Mutating a nanobody against a bacterial cold-shock protein

A lysine stood out in the chosen site on this cold-shock protein from Pseudomonadota. It lay on a strand beside a patch of aromatic side chains, and all three CDR loops of the starting nanobody reached it. The structures and effects on binding described here are a prediction model's estimates, not measurements.

Target sequence: MSTGIVKWFNSTKGYGFIQPDDGSADVFLHISAVERAGMSNIGEGKKVSFDVERGRTGKTAAVNLTAL

Starting nanobody: QVQLVESGGGLVQAGGSLRLSCAVSGRTENIYYYGWFRQAPGKEREFVAGIYDIGGQTYVADSAKGRFTISRDNAKNSVYLQMDSLKPEDTALYYCAAIGPNGGVFGEEPEDYNYWGQGTQVTVSS

Predicted structure:
């Protein structure tokens, strides 16, 4: 489980990024994770908790998103 | 309603360089990720490199790391693949592709992409 702040989210394109609190690389946030958390959008600066799913190229995405 | 047209392929000797271009047109407002794939004869189409539409963070396959660079020029609506230190095993048909709505999250598999170009041939001689 990680925590961070939504850096930006573009609801038209359906994605954005989270800036982790620990200073690690930004984590991709897909609108499907926002929808699974019961939201239709999420604002810049929103505090969140999340888990990190990692692809085989090292690309990361947020899952199990919760607004704090 | 998104069209992708690749160019810049050709014949080059090992150790040489090529720059591939992908002209992007149509309704691009929902596209968030672009990728380059390649397919050598008798092989599956494989990921080479990818880039986000906004922010421009890039990912490169291990086989191309340190040699290939993906980039984007928003003013020209174009995606590029700079290929340096080319090897004969880089010989393949190279495809530009894009992820929009209902596409995959990671962009590491062909199934993640909604839109595809027709490809441009790169041949690296020894």
């Amino acid at each position: 489980m990680s925590t961070g702040i939504v850096k930006w989210f573009n609801s038209t394109k359906g994605y954005g990024f989270i800036q982790p609190d620990d200073g690690s690389a930004d984590v991709f946030l897909h609108i499907s994770a926002v929808e699974r958390a019961g939201m239709s959008n999420i604002g810049e600066g929103k505090k969140v908790s999340f888990d990190v799913e990692r692809g085989r190229t090292g690309k990361t995405a947020a899952v199990n998103l919760t607004a704090l | 309603q998104v069209q992708l047209v690749e160019s810049g392929g050709g014949l080059v000797q090992a150790g040489g360089s090529l720059r591939l271009s992908c002209a992007v047109s149509g309704r691009t407002e929902n596209i968030y990720y672009y990728g380059w794939f390649r397919q050598a004869p008798g092989k599956e189409r494989e990921f080479v490199a990818g880039i986000y539409d906004i922010g421009g963070q890039t990912y490169v396959a291990d086989s191309a790391k340190g040699r290939f660079t993906i980039s984007r020029d928003n003013a020209k609506n174009s995606v590029y693949l700079q290929m340096d230190s080319l090897k004969p095993e880089d010989t393949a048909l190279y495809y530009c592709a894009a992820i929009g709505p209902n596409g995959g999250v990671f962009g590491e598999e062909p199934e993640d992409y909604n839109y595809w170009g027709q490809g441009t041939q790169v041949t690296v001689s020894s």

Residues are numbered sequentially along each chain, without an antibody numbering scheme. Each step mutated the running best and was compared with it.

1. Y59F + F106I, applied to the starting binder, yielded a predicted tighter binder and became the running best. Binder position 59 (CDR2) shed its hydroxyl but still rested against that lysine, target Lys59. In CDR3, Ile106 covered less ground than phenylalanine, retaining target Glu53, Thr60 and the backbone hydrogen bond to Lys59. Neither mutation could be credited alone.

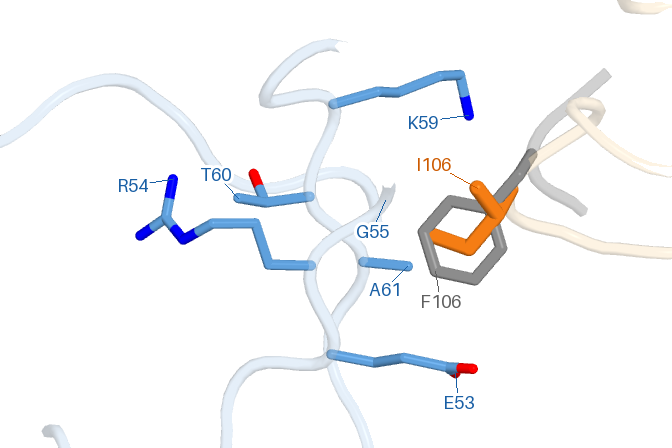
F106I near target Glu53, Lys59 and Thr60, with the old side chain gray, the new one orange and target residues blue. Here and below, any dashes link polar atoms that lie close in one sampled model; only those that persist from model to model count as bonds in the text.

2. Y52A + D53S left a far weaker predicted binder, which could not be placed reliably. In CDR2, Tyr52 had lain against target Phe17, Phe28 and Lys59, hydrogen-bonding to the last, while Asp53 had formed a salt bridge with target Lys13. The small replacements presumably supplied neither aromatic surface nor charge.

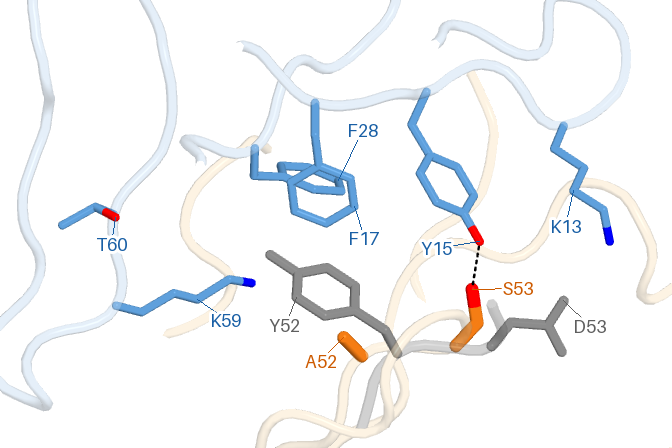
Y52A + D53S near target Lys13, Phe17, Phe28 and Lys59.

3. The predicted effect of N30L + F59L on binding was strongly negative, and the binding mode became uncertain. Leucine could not reproduce the hydrogen bond from Asn30 (CDR1) to the target's Thr12 backbone, nor the flat ring that Phe59 laid against target Lys59. Either loss may have mattered.

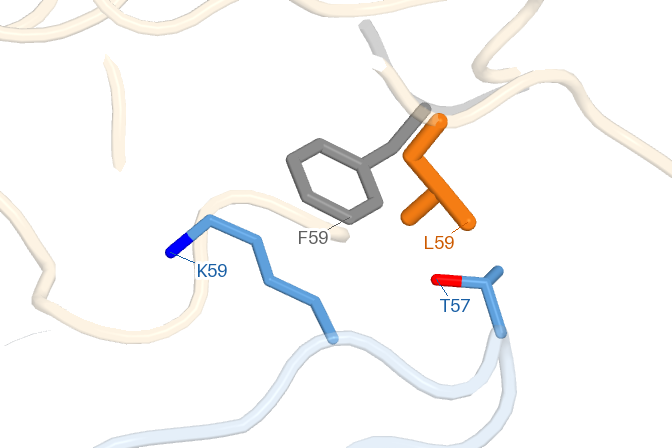
F59L near target Thr57 and Lys59.

4. I31V + I54V yielded a looser binder in the model. Position 31 (CDR1) lost its backbone hydrogen bond to target Lys13. Val54 (CDR2) still met target Trp8 and Tyr15, but lost Lys13 and the backbone bond to Tyr15. The shorter side chains probably fitted this edge less snugly.

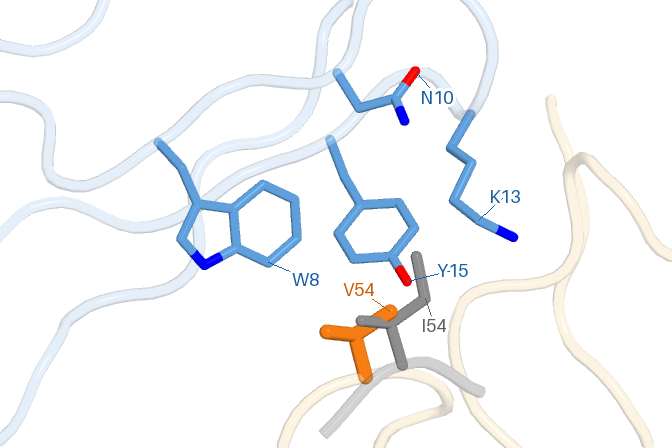
I54V near target Trp8, Lys13 and Tyr15.

5. Y32N + F59S left the binder predictably attached to the same region but computed to be weaker. Tyr32 (CDR1) had spanned target Tyr15, Phe28 and His30; asparagine reached only Tyr15. Ser59 merely grazed target Thr57 and Lys59, and binder Ile31 lost its backbone bond. A new contact between binder Gln57 and target Phe17 apparently could not offset the removal of both rings.

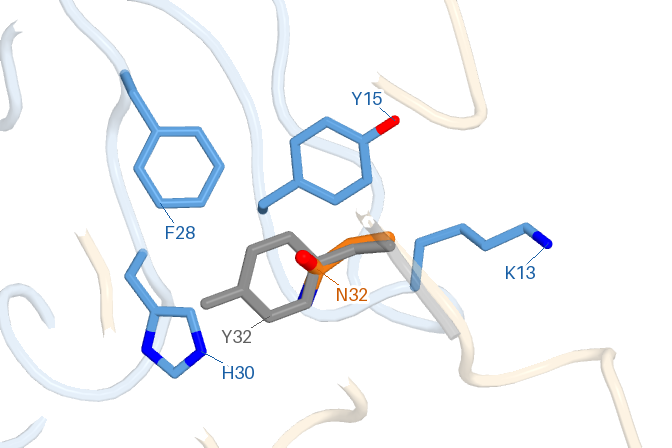
Y32N near target Tyr15, Phe28 and His30.

6. The computed effect of Y32H was positive, and it was carried forward. Histidine preserved the contacts with target Tyr15, Phe28 and His30, although binder Ile31 lost its backbone bond to Lys13. A smaller ring may have suited this aromatic patch, but the contacts alone did not explain the gain.

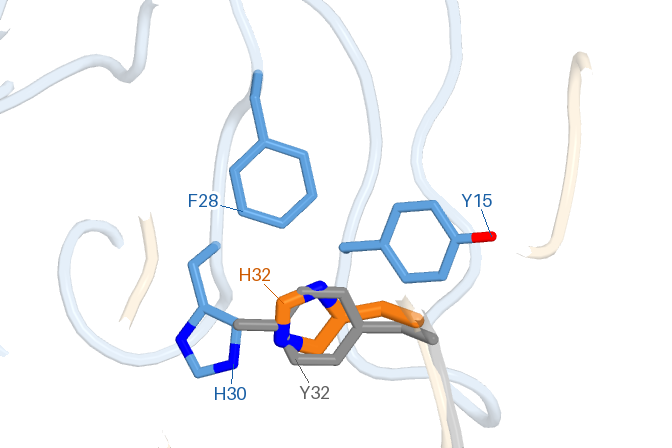
Y32H near target Tyr15, Phe28 and His30.

7. Y52L + I106S yielded a much looser predicted binder. Leu52 kept target Phe17 and Phe28 but neither touched nor hydrogen-bonded Lys59. Ser106 lost target Glu53, Thr60 and the backbone bond to Lys59. Binder Ile31 regained its bond, but loosening the hold on the lysine from two loops probably outweighed this.

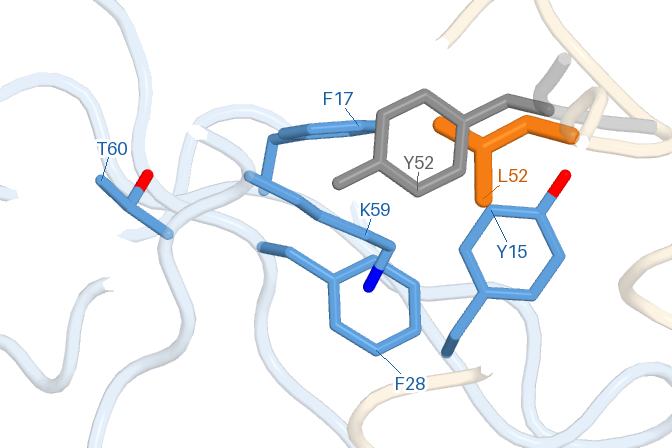
Y52L near target Phe17, Phe28 and Lys59.

8. Y33G + F59H left the binder far weaker by prediction, without a dependable placement. Both Tyr33 (CDR1) and Phe59 had leaned on target Lys59. Glycine removed one ring and histidine made the other more polar, plausibly depriving the lysine's aliphatic stem of cover.

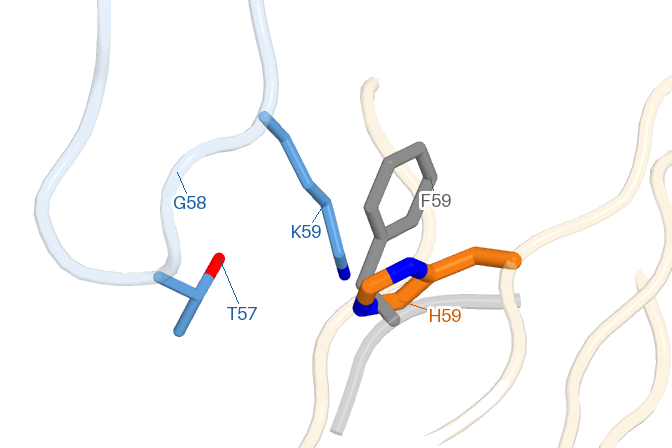
F59H near target Thr57, Gly58 and Lys59.

9. The modelled effect of N30D + H32V was negative. Asp30 gave up the hydrogen bond to the target's Thr12 backbone, and Val32 retained target Tyr15 and Phe28 but not His30. Binder Ile54 newly touched target Asn10. As in step 5, spanning the patch seemed to require a ring at position 32.

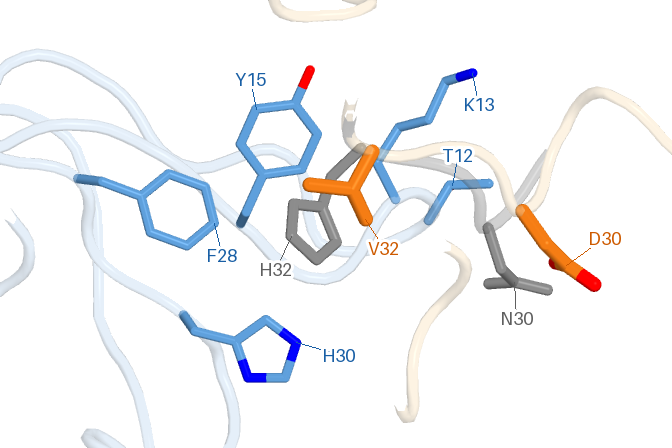
H32V + N30D near target Thr12, Tyr15, Phe28 and His30.

10. I106Q yielded a far looser predicted binder. Glutamine hydrogen-bonded to the target's Glu53 backbone but forfeited isoleucine's packing and the backbone bond to Lys59. Binder Val105 also left target Ala61, binder Glu108 lost its packing against Thr57, and binder Glu29 lost its bond to Lys13. This lone mutation suggested that a hydrophobic residue here helped seat CDR3.

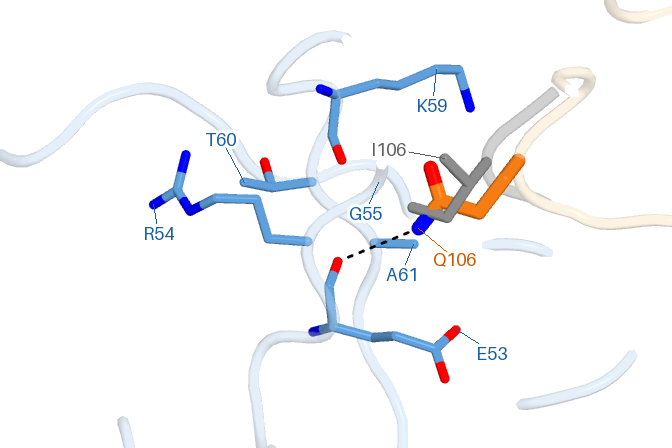
I106Q near target Glu53, Lys59 and Thr60.

11. I31D + I106Q left a binder also expected to be much weaker. Gln106 made the same exchange of contacts, again disturbing its CDR3 neighbours. Position 31, already marginal, now only brushed target Tyr15. Glutamine alone could have accounted for the decline.

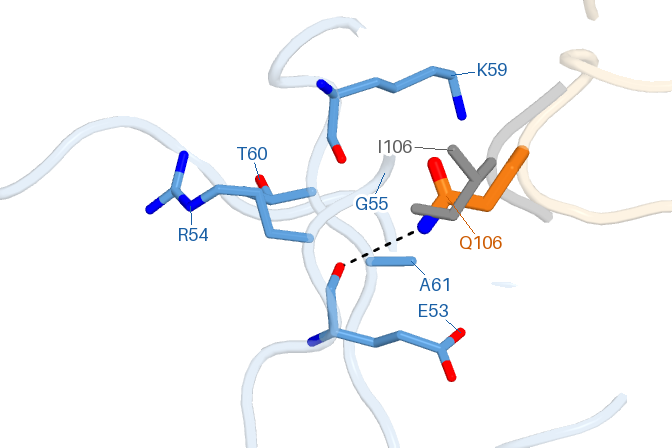
I106Q near target Glu53, Gly55, Lys59 and Thr60.

12. The predicted effect of D53M + V105F was strongly negative. Phe105 (CDR3) kept valine's contacts with target Phe28, His30 and Ala61 and added Val63. Met53, however, abandoned the salt bridge to target Lys13, and binder Glu29 lost its bond to that residue. The missing charge was a likely cause, though crowding by phenylalanine could not be excluded.

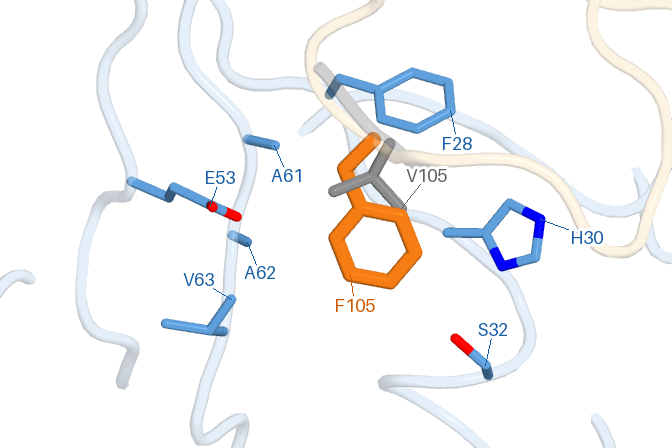
V105F near target Phe28, His30, Ala61 and Val63.

13. Y33W + D53V yielded a much looser binder in the prediction. Trp33 stayed against target Lys59, and binder Pro101 gained a backbone bond to target His30. Yet the Lys13 salt bridge and the bond from binder Glu29 vanished again, strengthening the inference that position 53 needed its charge.

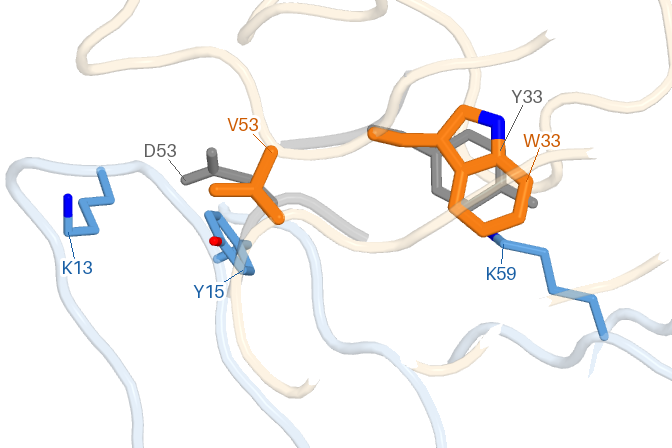
Y33W + D53V near target Lys13, Tyr15 and Lys59.

14. Q57R + V105L left a stronger predicted binder, which became the running best. Arg57 (CDR2), replacing a glutamine with no persistent contact, lightly touched target Ala25 and Asp26, perhaps attracted by the acid. Leu105 lost target Phe28 but kept His30, Ala61 and the backbone bond to Lys59. Target Tyr15 now hydrogen-bonded to binder Asp53 instead of the Ile54 backbone. The mutations' separate contributions remained unknown.

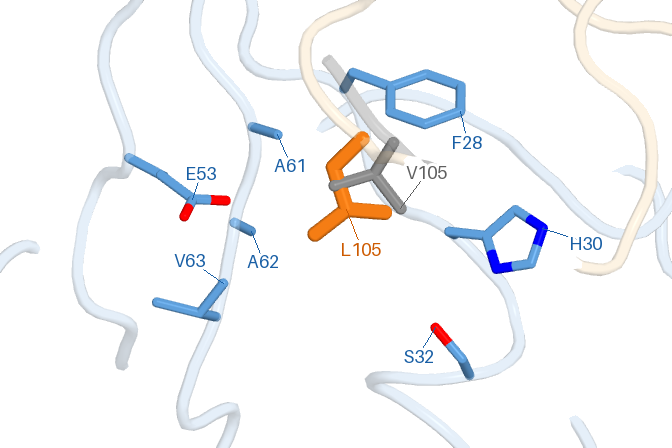
V105L near target Phe28, His30 and Ala61.

15. The computed effect of R57K + F59H was strongly negative. Lys57 kept the charge but made no lasting contact. His59 retained target Lys59 but not Thr57, which phenylalanine had also covered, and the Tyr15 bond reverted from binder Asp53 to Ile54. These modest changes only partly explained so large a drop.

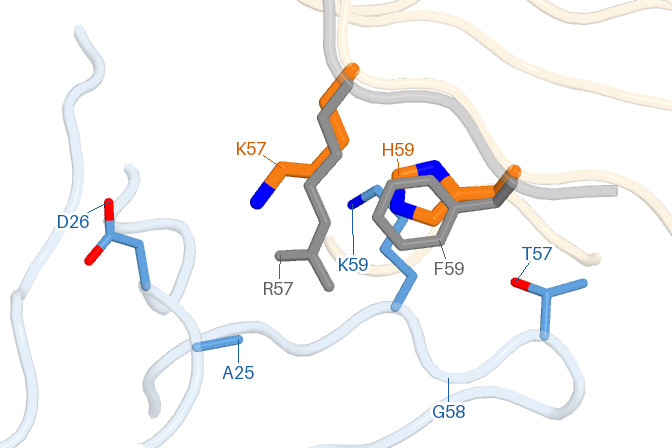
F59H + R57K near target Asp26, Thr57 and Lys59.

16. I99M yielded a looser modelled binder. Neither side chain at this CDR3 position engaged the target consistently, so the contacts offered no explanation; an effect on loop shape was possible.

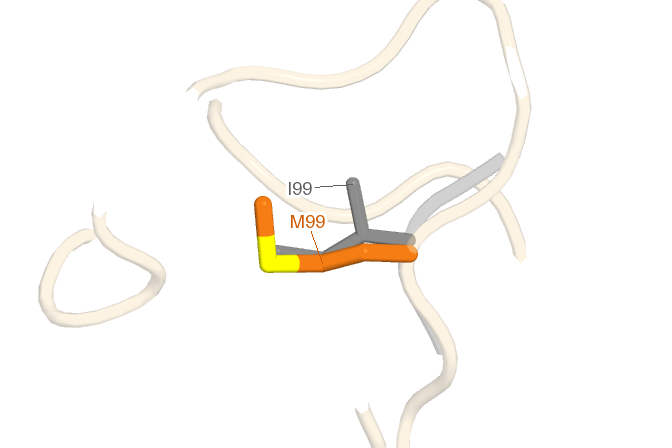
I99M, with no target residue close enough to be drawn.

17. N30R + E108D left the binder far weaker in the model. Arg30 lost asparagine's faint contacts with target Thr12 and Lys13. Asp108 (CDR3) preserved the side-chain hydrogen bonds to the target's Arg56–Thr57 loop but lost the packing and its own backbone bond to Arg56; binder Asp53 also lost its bond to Tyr15. Glutamate's extra reach may have mattered, as may placing arginine near Lys13.

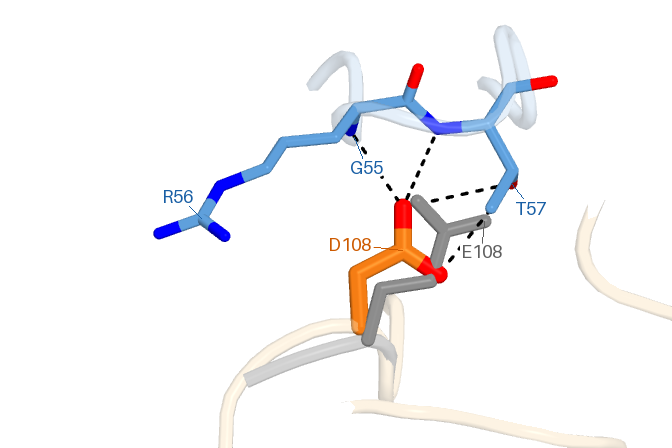
E108D near target Gly55, Arg56 and Thr57, with the old binder laid onto the new pose.

The best design came from step 14 and carried Y32H + Q57R + Y59F + V105L + F106I. It was predicted to bind far better than the start, with moderate confidence in its interface.

Final nanobody: QVQLVESGGGLVQAGGSLRLSCAVSGRTENIHYYGWFRQAPGKEREFVAGIYDIGGRTFVADSAKGRFTISRDNAKNSVYLQMDSLKPEDTALYYCAAIGPNGGLIGEEPEDYNYWGQGTQVTVSS

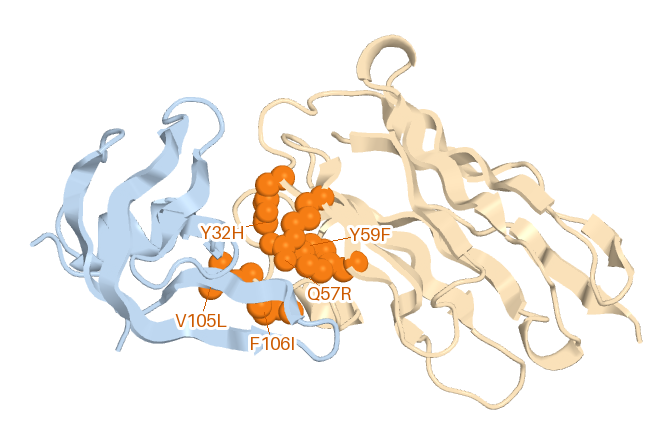
The final complex, with the target pale blue, the binder pale orange and side chains differing from the start as orange spheres.

Overall, the predictions favored enclosing target Lys59 with aromatic binder residues (Tyr33, Tyr52 and Phe59) and backbone hydrogen bonds from positions 105 and 106. Aliphatic side chains suited those two positions, leucine and isoleucine in the best design. The target's aromatic patch was best met by binder His32, Tyr52 and Ile54. Acidic binder residues complemented the basic flanks: Asp53 at target Lys13, and Glu108 and Glu109 at the Arg56 loop, with Arg57 a possible aid near target Asp26. The predictions disfavored polar residues at binder position 106 and the change to methionine at 99. With less certainty, because these mutations came in pairs, they also disfavored removing the rings at 32, 33, 52 or 59, placing histidine at 59, neutralizing Asp53, and shortening Ile54 or Glu108.